The target was a T9SS type A sorting domain-containing protein from Flammeovirga.

Target sequence: MLLEKLTLSAPKWELINWKLYPTLVTDITTIFPPNKNDKYLIEIWDLGNLKQFFSEFSEGETILDTSKWVKGTYRIDITFKEQRHSYKVLKTT

Starting nanobody, numbered sequentially along the chain: QVQLQESGGGLVQPGGSLRLSCAASGSTISTYNVGWYRQDPGKGRELVALIFRSGSPSYAGSVKGRFTISRDNAKNTVYLEMSSLKPEDTAVYYCNARRKRLSIGGNRFWGQGTQVTVSS

Computed backbone of the complex, before any changes:
């Protein structure tokens, strides 16, 4: 998109059909890449402390265990083929 | 629980080669993603190479083309073949096994490390 973050632009080809669900979390959330053999970097930022606390490479569907996360707002960055996409996640309990 | 033991480190000249082994016990290594990490004094641990349960490898850019990770499920062991070694490869190398479900501080198993020193 002109500012990329406007909701009316066409999605970037590299991130079409990527999903992270749910984004209101208690125990888990799951990353669903479009192909089961896609490899990507996961980085997780605790926005309350402005700190990256998790960085891992993964392949295919990835379950993230959020049961030990402190309640608050997090950003999950997925980097695939040099492109990064971010998801905002709220730990509610 | 899987227990891991690294071996094969040592002193080698620049341009040399080493083979690191990560021998697993207590569980079969075939059900884990296994990675090699390295740590310089005063720095955090850096992922060097990863072999997924599928057998597919991935490499850090700094070692791509020089290092090869492989697994031998019959011997319950993962290897890191290192060639064209450089002084900046000097570090303690750790292997790490982890399950597909990722959590903070859980479901990861580390070895005790093996020193690799590349020096004339």
């Amino acid at each position: 998109m002109l500012l990329e973050k406007l909701t009316l632009s066409a999605p970037k080809w590299e991130l079409i059909n990527w999903k992270l669900y749910p984004t209101l979390v208690t125990d888990i959330t799951t990353i669903f890449p479009p192909n089961k053999n896609d490899k990507y970097l996961i980085e997780i930022w605790d926005l309350g402390n402005l700190k990256q606390f998790f960085s891992e490479f993964s392949e295919g569907e990835t379950i993230l265990d959020t049961s030990k996360w402190v309640k608050g707002t997090y950003r999950i960055d997925i980097t695939f083929k040099e492109q990064r996409h971010s998801y905002k996640v709220l730990k509610t309990t | 629980q899987v227990q891991l033991q690294e071996s094969g480190g040592g002193l080698v000249q620049p341009g040399g080669s080493l083979r690191l082994s990560c021998a697993a016990s207590g569980s079969t290594i075939s059900t884990y993603n296994v990675g090699w990490y390295r740590q310089d004094p005063g720095k955090g641990r850096e992922l060097v190479a990863l072999i997924f349960r599928s057998g597919s490898p991935s490499y850090a850019g700094s070692v791509k083309g020089r290092f090869t990770i492989s697994r031998d499920n019959a011997k319950n062991t993962v290897y890191l073949e290192m060639s064209s070694l450089k002084p900046e490869d000097t570090a303690v190398y750790y292997c790490n096994a982890r399950r597909k479900r990722l959590s903070i501080g859980g479901n990861r198993f580390w070895g005790q490390g093996t020193q690799v020193t590349v020096s004339s």

Every structure and every effect on binding described here was computed rather than measured.

The first design changed the binder's Arg101 to Ala in CDR3, and predicted affinity was lower than for the starting nanobody. The mutation cut a long, positively charged side chain down to a methyl group. Neither version could be placed reliably on the target, so the drop could not be traced to a contact. The starting sequence remained the incumbent.

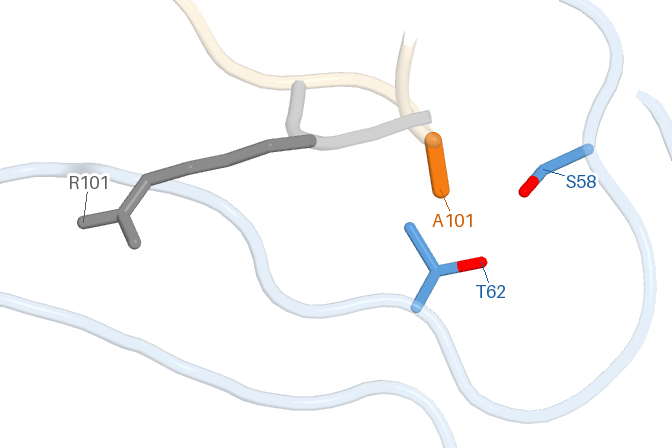
Arg101 to Ala near target Ser58 and Thr62, with the old binder laid onto the new pose, the old side chain in gray, the new one in orange and target residues in blue. In every panel, a dashed line is a polar contact in that particular model; a bond that most other predictions lack is treated as absent in the text.

Changing Leu50 to Phe in the binder's CDR2 gave what was expected to be a weaker binder. The position stayed hydrophobic but took on a larger, flatter side chain. The ring may have been harder to accommodate, though neither design had a dependable binding mode to check that against.

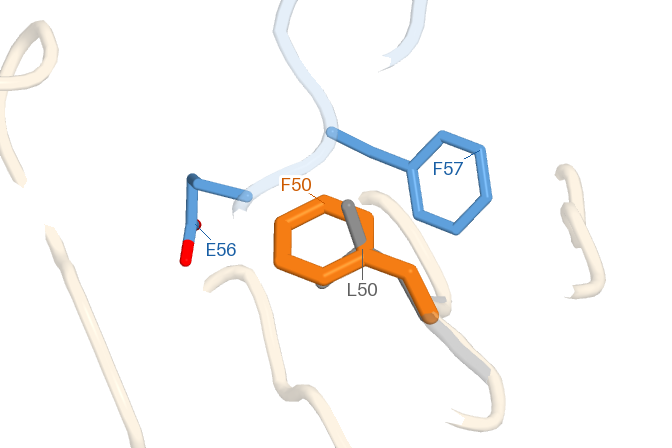
Leu50 to Phe near target Glu56 and Phe57, with the old binder laid onto the new pose.

With Leu102 to Ile in CDR3, predicted affinity was essentially unchanged. These residues share their size and hydrophobicity and differ in where they branch. The swap left the placement on the target unresolved, and the incumbent kept its leucine.

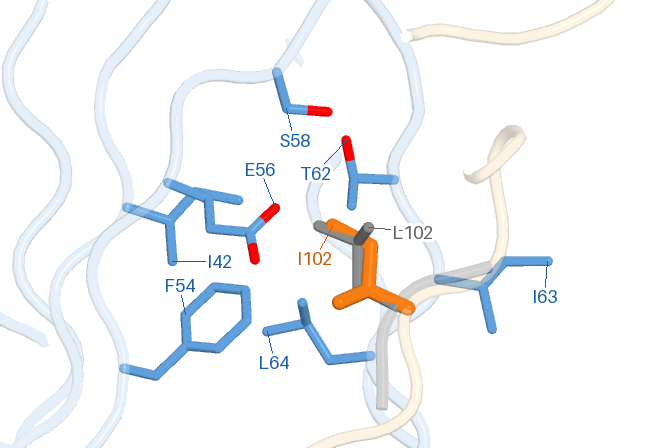
Leu102 to Ile among target residues including Phe54, Thr62, Ile63 and Leu64.

The binder's Arg101 to Ile lowered predicted affinity. Isoleucine kept more bulk than alanine had, but both removed the charge and reach of arginine, which suggested that one of those properties mattered. The pose was too uncertain to identify a partner on the target.

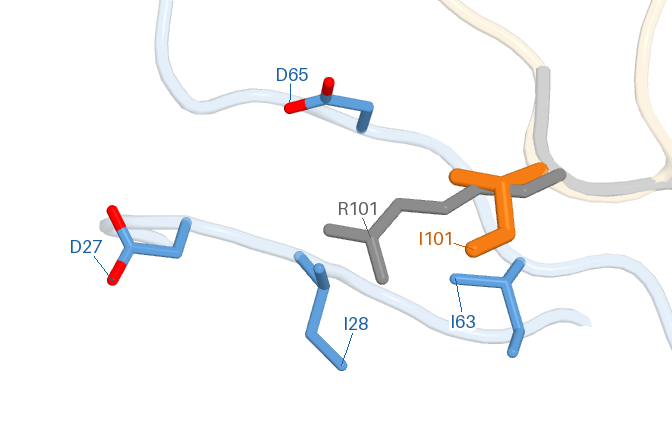
Arg101 to Ile with target Asp27, Ile28, Ile63 and Asp65.

Next came Ile104 to Trp in CDR3, a design expected to bind more weakly than the incumbent. Tryptophan offered much more nonpolar surface, yet the nanobody still found no well-defined position, so there were no trustworthy contacts to explain the result.

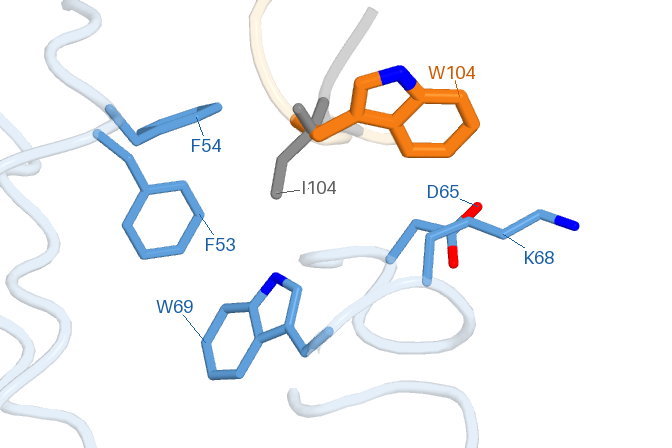
Ile104 to Trp with target Phe53, Phe54, Asp65, Lys68 and Trp69.

For the binder's Ile104 to Gly, predicted affinity was also lower. This mutation removed the side chain and gave the backbone more freedom, and the docking remained uncertain. Neither the largest residue nor the smallest had improved on isoleucine.

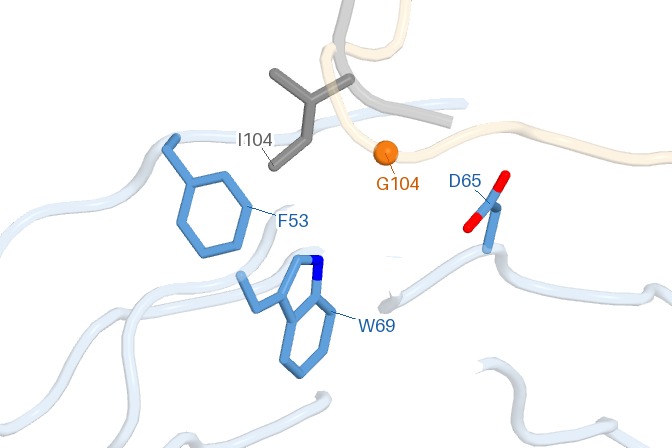
Ile104 to Gly with target Phe53, Asp65 and Trp69.

Arg98 to Lys, near the start of CDR3, was expected to make a weaker binder. Lysine kept the positive charge but gave up arginine's broad guanidinium group, which can donate several hydrogen bonds at once. Charge alone was apparently not enough here, although without a settled pose no particular interaction could be blamed.

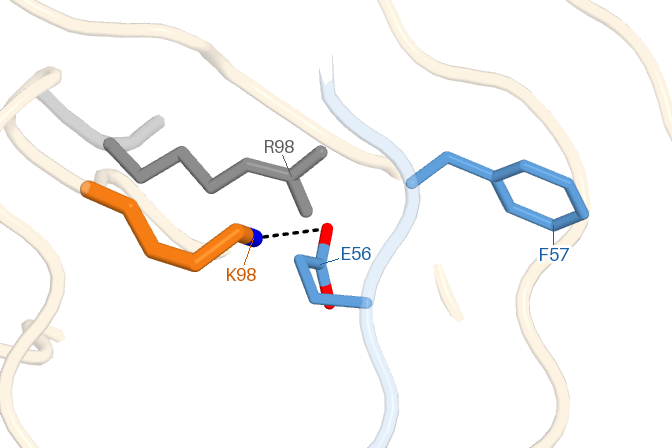
Arg98 to Lys with target Glu56 and Phe57.

Ile104 to Pro in the same loop raised predicted affinity, and this design became the incumbent. Where the isoleucine version had lacked a reliable pose, the nanobody now had one. Pro104 sat against a hydrophobic cluster formed by the target's Ile44, Phe54, Leu64 and Trp69, and made a backbone hydrogen bond to Trp69. Proline is compact and nonpolar, and its ring restricts the backbone. A plausible reading was that this site favored a small hydrophobic residue that also held the loop in shape, a combination that isoleucine, tryptophan and glycine did not offer.

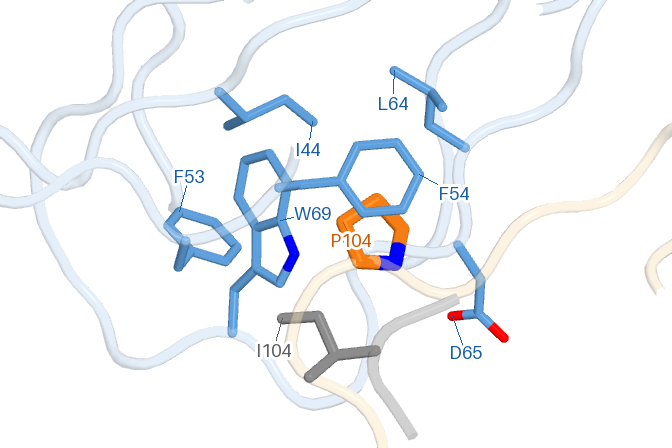
Ile104 to Pro with target Ile44, Phe53, Phe54, Leu64, Asp65 and Trp69.

With Pro104 carried forward, the binder's Arg101 to Ile gave a much lower predicted affinity. In the incumbent, Arg101 lay against the target's Ile63 and Asp65 and formed a salt bridge with the aspartate. Isoleucine had no way to pair with that negative charge, and the mutant lost its defined placement. The salt bridge probably helped anchor CDR3 on this strand of the target.

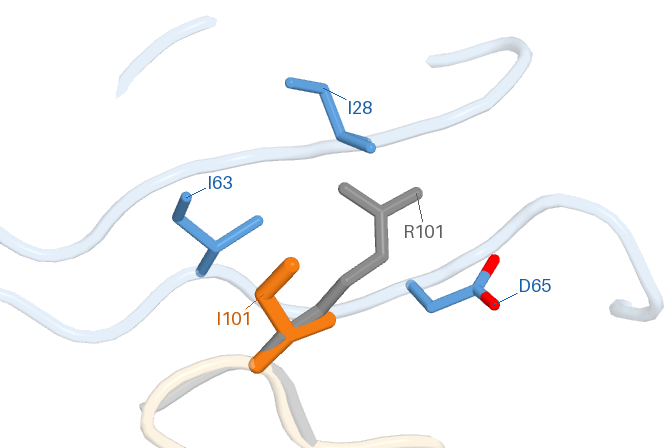
Arg101 to Ile with target Ile28, Ile63 and Asp65.

Mutating the binder's Ser58 to Glu in CDR2 produced a design expected to be a stronger binder. The serine had made no lasting contact with the target. The longer, negatively charged glutamate formed a salt bridge with target Lys39 and rested against target Phe57. It seemed to put an idle position to work, with enough reach to meet the aromatic residue and a charge that complemented the lysine. The new incumbent carried both Glu58 and Pro104.

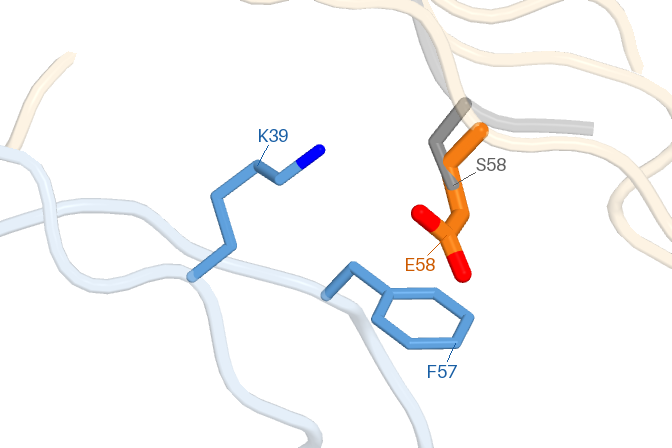
Ser58 to Glu with target Lys39 and Phe57.

Arg101 to Ile was then made in CDR3 of this double mutant, and predicted affinity fell steeply. The arginine had still been touching target Ile63 and pairing with Asp65, and without it the binding mode again became uncertain. The added salt bridge in CDR2 evidently could not stand in for what Arg101 supplied.

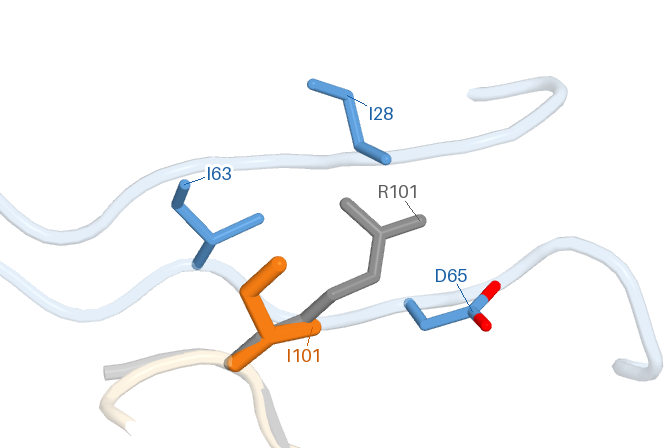
Arg101 to Ile beside the target's Ile28, Ile63 and Asp65.

The design with Phe52 to Asn in CDR2 was expected to be a far weaker binder. The phenylalanine had been in contact with the target's Lys39, Phe57, Ser58 and Glu59, whereas the asparagine version could not be docked with any certainty. A broad ring can cover both an aromatic neighbor and the carbon portions of polar side chains, and the small, polar amide likely could not replace that surface.

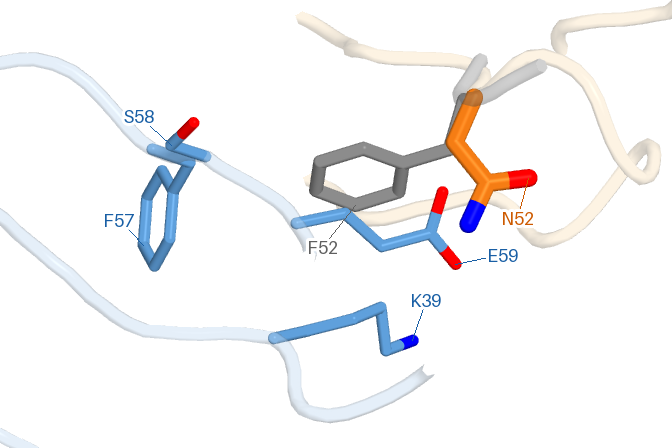
Phe52 to Asn with target Lys39, Phe57, Ser58 and Glu59, the variant laid onto the earlier design's pose.

After Pro57 to Thr in the binder's CDR2, predicted affinity was higher. The proline had only grazed target Lys39, while Thr57 made a backbone hydrogen bond to it. Because the new contact involved the backbone, the gain may have come from releasing the proline ring's constraint and letting this stretch settle against the lysine. Proline thus appeared to suit one loop position and hinder another. Thr57 joined Glu58 and Pro104 in the incumbent.

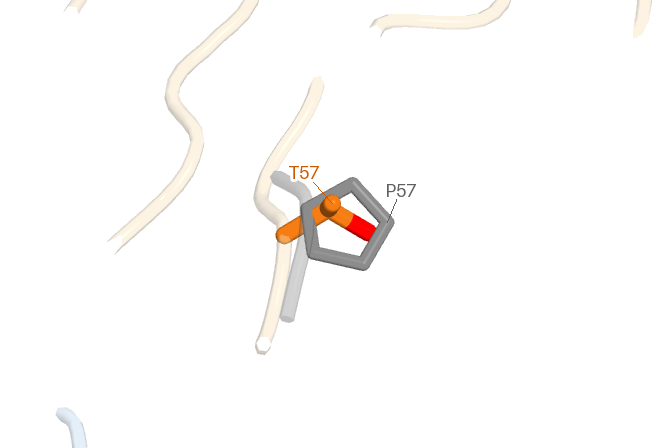
Pro57 to Thr, with no target residue near enough to be drawn.

On the triple mutant, Arg101 to Ile in CDR3 left predicted affinity far below the incumbent's. This time the nanobody held a pose, which made the comparison more informative. Ile101 still touched target Ile63, but both the packing against Asp65 and the salt bridge were gone. A new hydrogen bond from binder Ser56 to target Lys39 did not make up the difference. That pointed to the interaction with Asp65 as the arginine's main contribution.

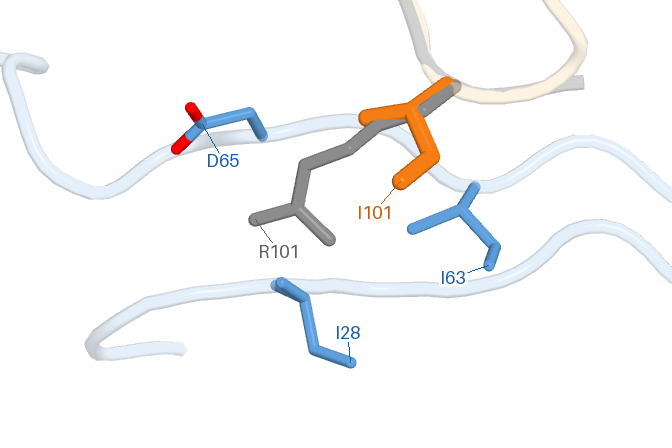
Arg101 to Ile shown with Ile28, Ile63 and Asp65 of the target.

Changing Arg108 to Gln, toward the end of CDR3, was expected to give a much weaker binder. Arg108 had formed a salt bridge with target Glu56, and the shorter, neutral glutamine kept no consistent contact with the target. The binder's Pro104 also traded its contact with target Leu64 for one with Phe53. The lost charge pair was the likeliest cause, and it may have helped position the rest of the loop as well.

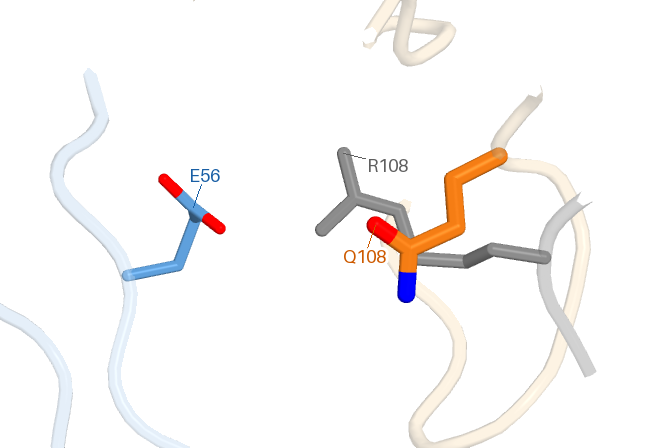
Arg108 to Gln with target Glu56.

Gly105 to Leu in CDR3 left predicted affinity about where it was. The glycine had just brushed target Phe53, while leucine lay against Phe53, Lys68 and Trp69. Hydrogen bonds also appeared from binder Ser56 to target Lys39 and from binder Ser103 to target Asp65. However, the neighboring Pro104, while picking up target Phe53, lost its contact with Leu64 and its backbone hydrogen bond to Trp69. The gains and losses may have roughly cancelled, and the incumbent kept Gly105.

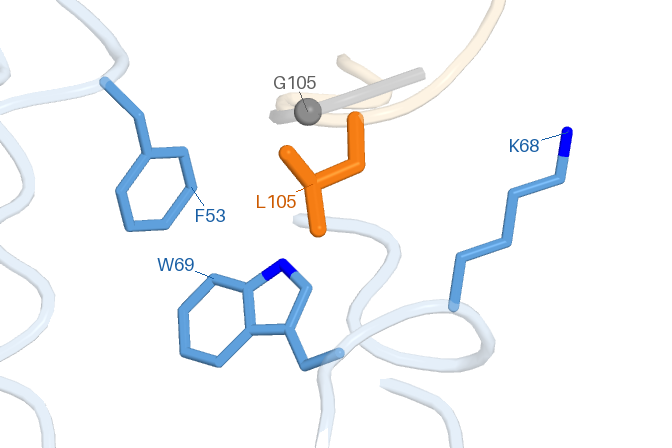
Gly105 to Leu with target Phe53, Lys68 and Trp69.

With the binder's Phe52 to Val in CDR2, predicted affinity was much lower. The ring that had covered target Lys39, Phe57, Ser58 and Glu59 was gone, and the nanobody no longer had a clear position. Since nonpolar valine fared poorly just as polar asparagine had, this site seemed to need the size or flat shape of phenylalanine, beyond simple hydrophobicity.

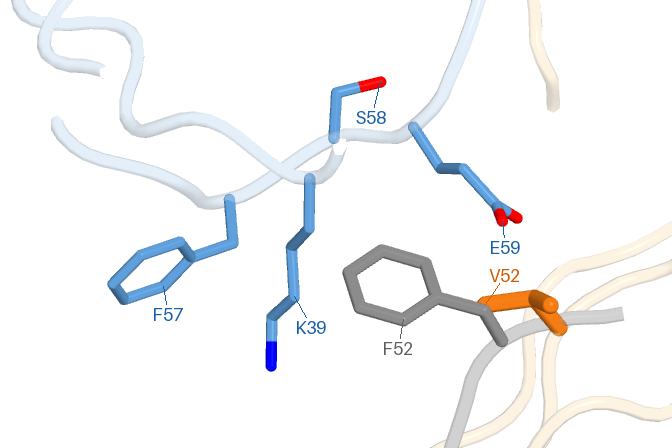
Phe52 to Val with target Lys39, Phe57, Ser58 and Glu59.

The best design overall combined Pro57 to Thr, Ser58 to Glu and Ile104 to Pro. Its predicted affinity was far higher than that of the starting nanobody, and its interface was modelled with moderate confidence.

Final sequence: QVQLQESGGGLVQPGGSLRLSCAASGSTISTYNVGWYRQDPGKGRELVALIFRSGSTEYAGSVKGRFTISRDNAKNTVYLEMSSLKPEDTAVYYCNARRKRLSPGGNRFWGQGTQVTVSS

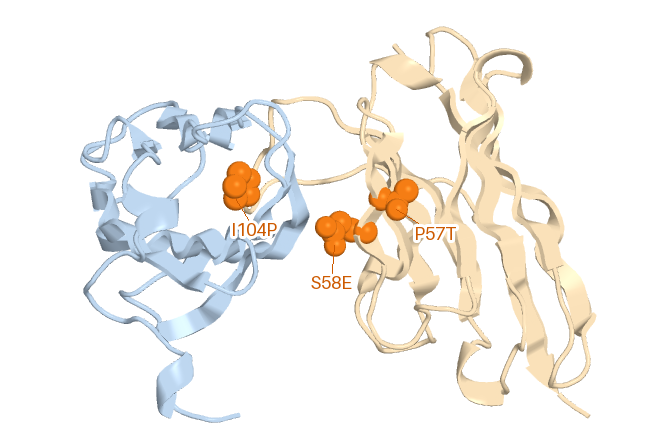
The whole final complex, with the target in pale blue, the binder in pale orange and the side chains that differ from the start as orange spheres.

The predictions favored a binder whose CDR3 brought positive charges to the target's acidic residues: Arg101 for target Asp65, and Arg98 and Arg108 for target Glu56. Within that loop, Lys100 made a backbone-to-backbone hydrogen bond with target Ile63, and Leu102 did so with Ile63 and Asp65 while lying against Phe54, Thr62 and Leu64. At binder position 104, a compact, rigid proline was preferred for the hydrophobic cluster around target Trp69.

In CDR2, the predictions favored a large aromatic side chain at position 52, along with threonine at 57 and an acidic residue at 58, both of which engaged target Lys39. The binder's Leu47 and Leu50 added nonpolar contact with target Phe57. Its Tyr37 and Ser54 hydrogen bonded to target Glu56 and Glu59 respectively, though these two and Leu47 were never varied.

The mutations most worth avoiding, by predicted affinity, were those that removed the charge from binder Arg101 or Arg108 or shrank Phe52. Lysine at 98, phenylalanine at 50, and tryptophan or glycine at 104 were also disfavored, although they were tried only while the pose was uncertain. Extra bulk at 105 added contacts without any clear predicted gain.